The target is the Methyltransferase FkbM domain-containing protein.

Target sequence: MQHWYPQRLRHAGGLARSLFIYWRPGRQRGLMQLYQPFIVRGKPAFDIGAHLGDRSAAFHALGARVVALEPQPVLAKWFKRMVTTPDITLLQLAAGPQAGVAEIAISTGNPTLSTLASEWREQIGQHNAGFREVRWEQRLSVPVTTLDQLISDYGEPSFIKIDVEGFEAEVLAGLSCPVPALSVEFVSGALEVSHNCIRQLSRLGDYRYNAVAGEQRQLRWRDWQSPQAITQWLSEGADGLPSGDLYACRSDHPLVSTPR

Starting minibinder sequence: AEEEYREAMRLVGKLKNKALASLFLRLMAKYREDARAEDQDKNDTFDFDGLSPKELREELERSFLHRAIIVLESMIKEEQ

Predicted complex (target, then binder):
Amino acid sequence: MQHWYPQRLRHAGGLARSLFIYWRPGRQRGLMQLYQPFIVRGKPAFDIGAHLGDRSAAFHALGARVVALEPQPVLAKWFKRMVTTPDITLLQLAAGPQAGVAEIAISTGNPTLSTLASEWREQIGQHNAGFREVRWEQRLSVPVTTLDQLISDYGEPSFIKIDVEGFEAEVLAGLSCPVPALSVEFVSGALEVSHNCIRQLSRLGDYRYNAVAGEQRQLRWRDWQSPQAITQWLSEGADGLPSGDLYACRSDHPLVSTPR
Amino acid sequence: AEEEYREAMRLVGKLKNKALASLFLRLMAKYREDARAEDQDKNDTFDFDGLSPKELREELERSFLHRAIIVLESMIKEEQ
């Protein structure tokens, strides 16, 4: 499944749905519960691909100094409105393997249409096969930084959340030293991205792995998995899961090394 | 949280786009149903920073409703 929700924020109906999907109280509590073991009060936490700021708000509630990256202007605008605290820094940058400028594509419907116009076009597409194939694409030139640069500017984070719609391995390519813990998304149709992330992390340090299935907010295994075990699990199809998040912690992290 | 809910519903009533208002009403109704189910979950033992599980849920509900108000105000402004 493609990650459509950033593009759907271009019209009012999509914004309303996103508010209830991502910001509902039960989800926020679940995010706090999930992230609590990774967050160290007073240390930085990086939210790479921050979208509307739901994860950033959870990190902040747990006591982190949050650095959030969201290059898309519409998302950054709503991030600022949704998350209004001085302890959260929002940068309109992408993260990648090297600093510079990159072009990102927003491959969705017309982002400037009113809600009525968008609904009208969707109805026409359902009743007219030719119109259903109309695709809207917008390209945006964005500045790019690296995780190394962020660490230099803001300090070593206790946790990095990376959700950049398939660009996770390239984000990790900009990191030259191991960090205590991080997560990257996996999608069953694109597990090679996950394998690349594991290979890059293995070059940086001794990491152990866990996963959260789909929209669940609980780590899947009591014992953290070796790189070999998690790679095997992914190669076997990740228990048929369509998507989720991979978590990586250094072997000396309390979640891995502390008796349970 | 009742005060914030009443304000949100007042703002829904000001929306000129009736399809959008109807969507918001349905989402708010589902939110209230889900919130009641969460309040009845006796397995929820997560407390944090001096707040009981119930107090934390109430705080998060207030925060959510404040965000809903922000969204509704922006939508109303766009209609002008």

All structures and binding outcomes described here are computed predictions rather than measurements.

## Candidate 1: D47E

Q: Binder residue D47 sits in a loop and makes no lasting contact with the target. Is D47E predicted to leave the binder binding better or worse than the starting design?

A: Better. E47 keeps the negative charge on a longer side chain but finds no lasting partner either, so the contacts do not explain the gain. This candidate becomes the template, the best design so far and the basis for further edits.

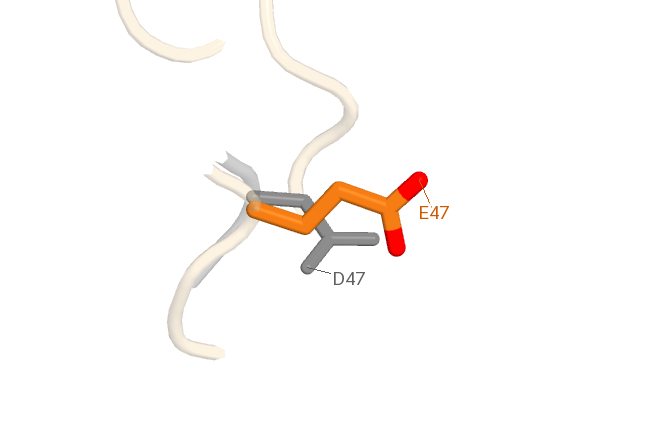
D47E, with the old side chain gray and the new one orange; target residues, blue in close-ups, are too distant to appear here. Only one of the repeated predictions is pictured each time, with dashes for its possible hydrogen bonds; the text follows the consensus of the predictions, so the two can differ.

## Candidate 2: A68M

Q: A68, in binder helix 3, only grazes target L19. Does A68M favor or disfavor predicted binding?

A: It does neither, and the template stays. M68 rests against target L19 and F20, and binder E78 gains a salt bridge to target K77, but binder V71 loses target L15. The gains and the loss may offset each other.

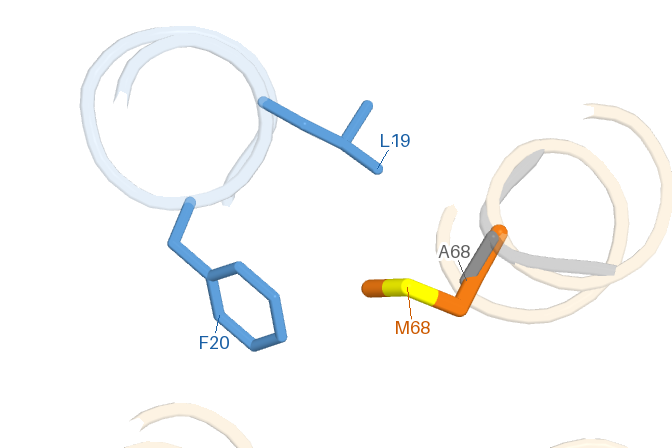
A68M with target L19 and F20.

## Candidate 3: M28L

Q: M28, in binder helix 2, lies against target F20. Would M28L tighten or loosen the modelled grip?

A: Neither, likely, so the edit is not kept. L28 also meets F20, suggesting that either hydrophobic side chain can cover this part of the ring.

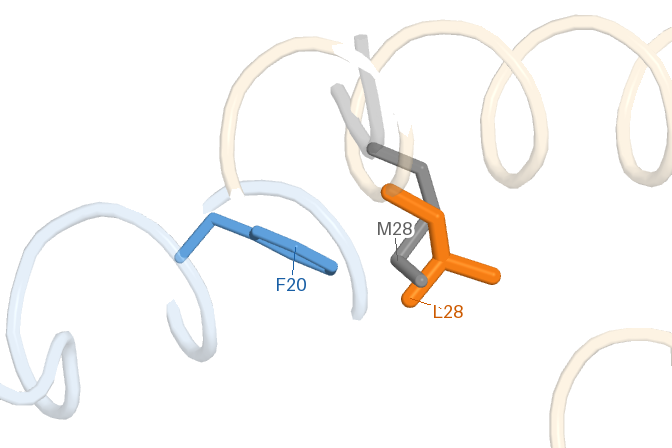
M28L with target F20.

## Candidate 4: L51E

Q: The binder's loop residue L51 has no consistent target contact. Is predicted binding lower or higher after L51E?

A: Far lower, and the template keeps L51. E51 has no consistent partner either, and binder F46 even gains contact with target Q36, so the contacts leave the drop unexplained. Possibly leucine supports the loop's shape in a way a charged residue cannot.

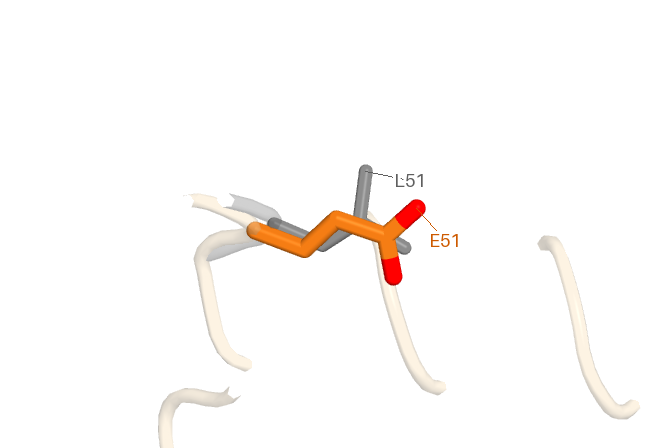
L51E, with the old binder laid onto the new pose and no target residue near enough to draw.

## Candidate 5: F46Y

Q: F46, in the binder's loop, nestles against target R29, M32 and Q33. Is the binder expected to bind better with F46Y?

A: No, worse, so F46 stays. Y46 retains only Q33. Binder F48 also loses target Q36 and binder L56 loses target M32, although binder E78 gains a salt bridge to target R81. The added hydroxyl may fit poorly here, shifting the ring and its neighbors.

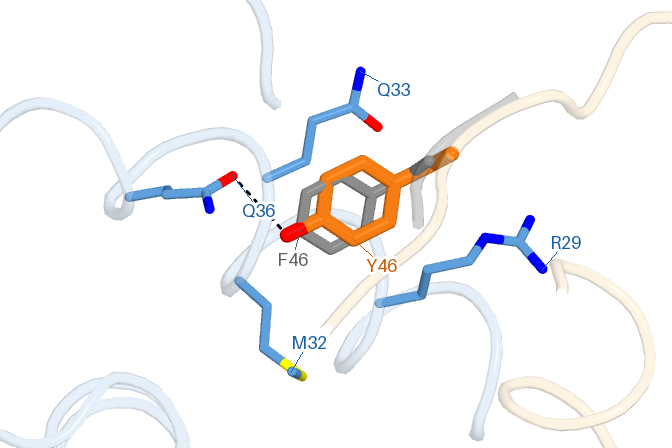
F46Y with target R29, M32, Q33 and Q36.

## Candidate 6: A68V

Q: In helix 3, the template's A68 just brushes target L19. What does A68V do to predicted affinity?

A: It raises it, and A68V joins D47E in the template. V68 fits against target L19 and F20, while binder E78 forms a salt bridge with target R81. Methionine reaches the same hydrophobic residues without a predicted benefit, so contact alone seems insufficient. Compact valine may fill the space with less disturbance, as binder V71 keeps its contact with target L15.

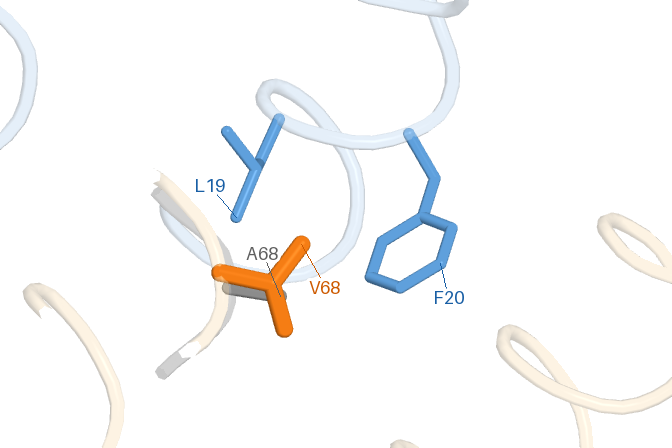
A68V with target L19 and F20.

## Candidate 7: E61R

Q: E61, in binder helix 3, touches target P25. Does E61R leave predicted binding better or worse than the template's?

A: Neither; it looks about equal, and E61 stays. R61 still touches P25. Binder E38 gains a hydrogen bond to the backbone of target G26, while binder Y31 loses target F20. The proline contact probably depends little on charge.

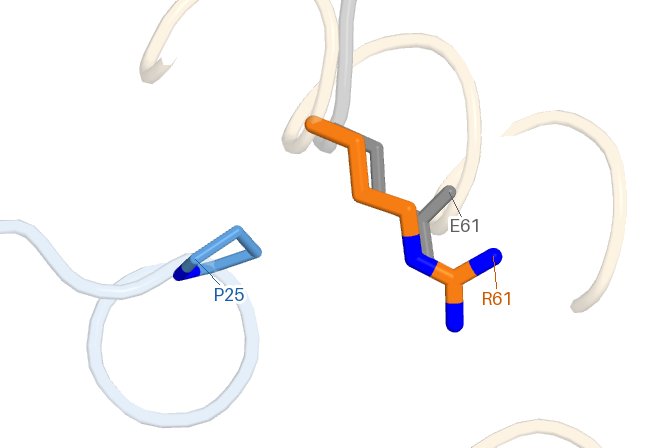
E61R with target P25.

## Candidate 8: D49G

Q: The binder's loop residue D49 forms a salt bridge with target R41. Does D49G favor or disfavor computed binding?

A: It does neither, and the template is unchanged. Glycine gives up the bridge, and binder L60 loses target M32. The bridge may be worth little because water competes for these charges.

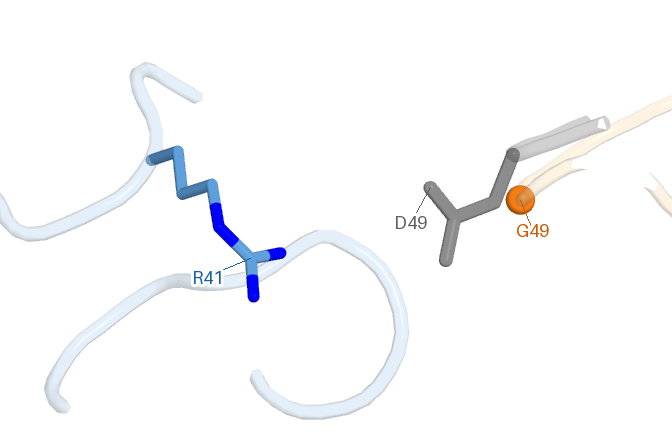
D49G with target R41.

## Candidate 9: D44E

Q: D44, in the binder's loop, leans on target R29 and forms a salt bridge with it. Would D44E tighten or loosen the predicted grip?

A: Neither, likely, so D44 remains. E44 keeps both interactions, perhaps because the flexible arginine can accommodate an acid of either length.

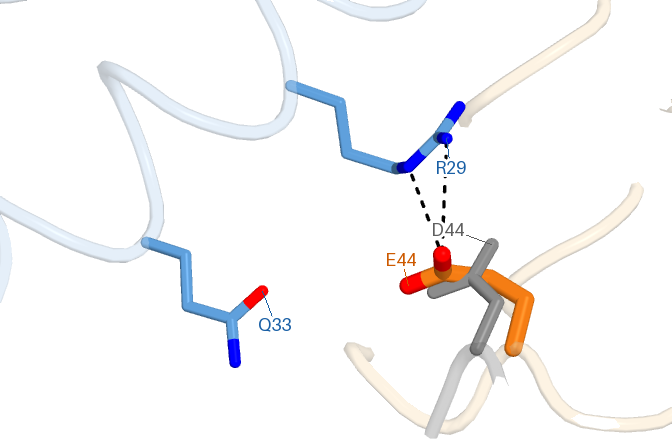
D44E with target R29 and Q33.

## Candidate 10: F48I

Q: The binder's loop residue F48 rests on target M32 and L62. Is modelled binding lower or higher after F48I?

A: Essentially the same, and the edit is set aside. I48 keeps both partners, and binder L56 gains target R29. This patch appears to accept a hydrophobic side chain with or without a ring.

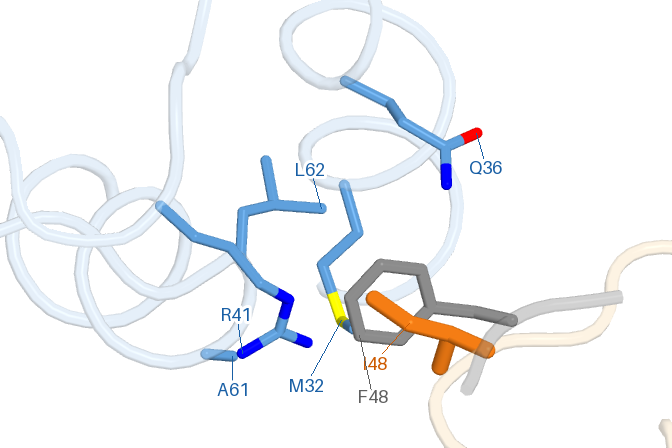
F48I with target M32, Q36, R41, A61 and L62.

## Candidate 11: L20Q

Q: L20, in binder helix 2, contacts target A12. Is the binder predicted to bind better with L20Q?

A: No, about the same, so L20 stays. Q20 only skims target G13. Binder I70, V71 and M75 gain target M82, A12 and G13, respectively. Meanwhile, binder L23 loses target G13, binder M75 loses target L15, and binder S74 loses its hydrogen bond to target R81. This end of the interface seems able to rearrange at little cost.

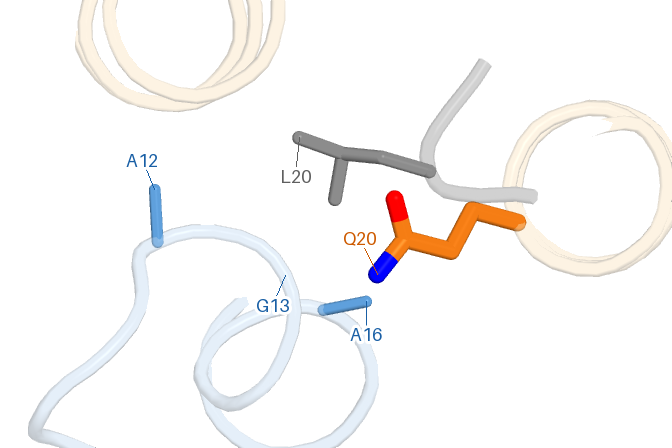
L20Q with target A12, G13 and A16.

## Candidate 12: M75F

Q: M75, in binder helix 3, sits against target A12 and L15. What does M75F do to expected affinity?

A: It leaves it about where it is, and the template keeps M75. F75 holds both contacts and also reaches target W78. Methionine may already cover the useful hydrophobic surface.

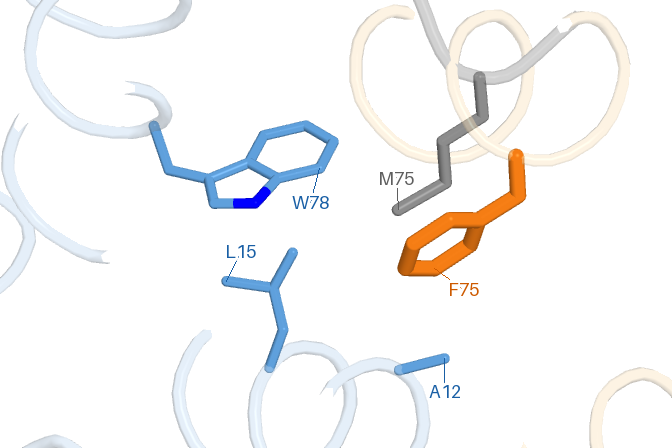
M75F with target A12, L15 and W78.

## Candidate 13: L27G

Q: L27, in binder helix 2, presses against target A16 and F20. Does L27G leave computed binding better or worse than the template's?

A: Neither; it looks about equal, and L27 is retained. G27 scarcely reaches target F20, and binder Y31 and V68 lose that residue. Binder L23 trades target G13 for A16, which may partly compensate, but the contacts do not fully explain the tolerance.

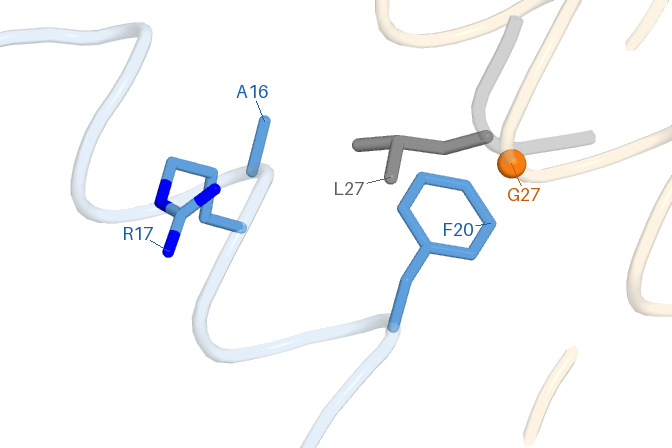
L27G with target A16, R17 and F20.

## Candidate 14: R67K

Q: R67, in binder helix 3, lies along target W23 and hydrogen-bonds to the backbone of target M82. Does R67K favor or disfavor predicted binding?

A: It does neither, so R67 stays. K67 lacks the hydrogen bond but touches both W23 and M82. A long, positively charged side chain may be sufficient here.

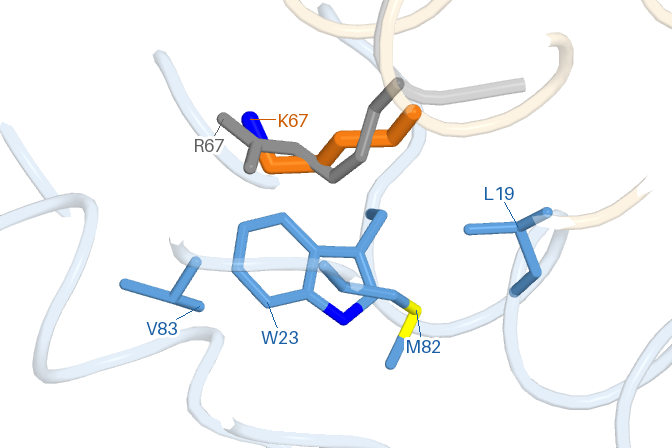
R67K with target L19, W23, M82 and V83.

## Candidate 15: F64Q

Q: F64, in binder helix 3, sits among target L19, F20, W23, R24 and P25. Would F64Q tighten or loosen the modelled grip?

A: Loosen it, so the template keeps F64. Q64 touches only W23, hydrogen-bonding to its backbone, and binder M75 loses target L15. The new bond probably cannot replace the ring's broad fit against this largely hydrophobic patch.

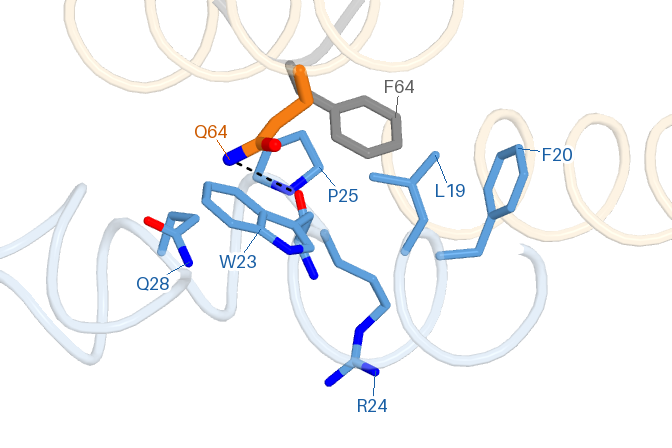
F64Q with target L19, F20, W23, R24, P25 and Q28.

## The final design and what the target wants

The best design is candidate 6, which carries D47E and A68V and is predicted to bind far better than the start.

Final sequence: AEEEYREAMRLVGKLKNKALASLFLRLMAKYREDARAEDQDKNDTFEFDGLSPKELREELERSFLHRVIIVLESMIKEEQ

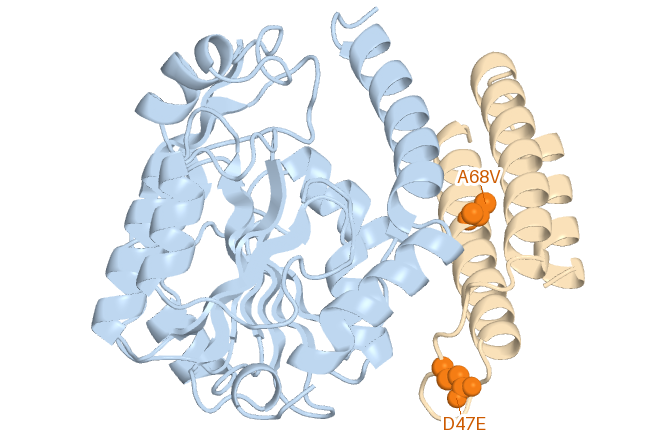
The final complex, with the target pale blue, the binder pale orange, and the changed side chains E47 and V68 as orange spheres.

The predictions favor hydrophobic cover for the target surface around L19, F20, W23 and P25, with phenylalanine at binder position 64 and compact valine, rather than alanine or methionine, at 68. In the binder's loop, they favor phenylalanine at 46, against target M32 and Q33. They also prefer glutamate to aspartate at 47 and leucine to glutamate at 51, although neither position has a lasting target contact.

Other binder positions look more permissive, at least one edit at a time. Positions 28, 48 and 75 accept the alternative hydrophobic residues tried, 44 takes either acid, and 67 takes arginine or lysine. L20Q, L27G, D49G and E61R also change predicted binding little.

The predictions argue against glutamine at binder position 64, tyrosine at 46 and, most strongly, glutamate at 51.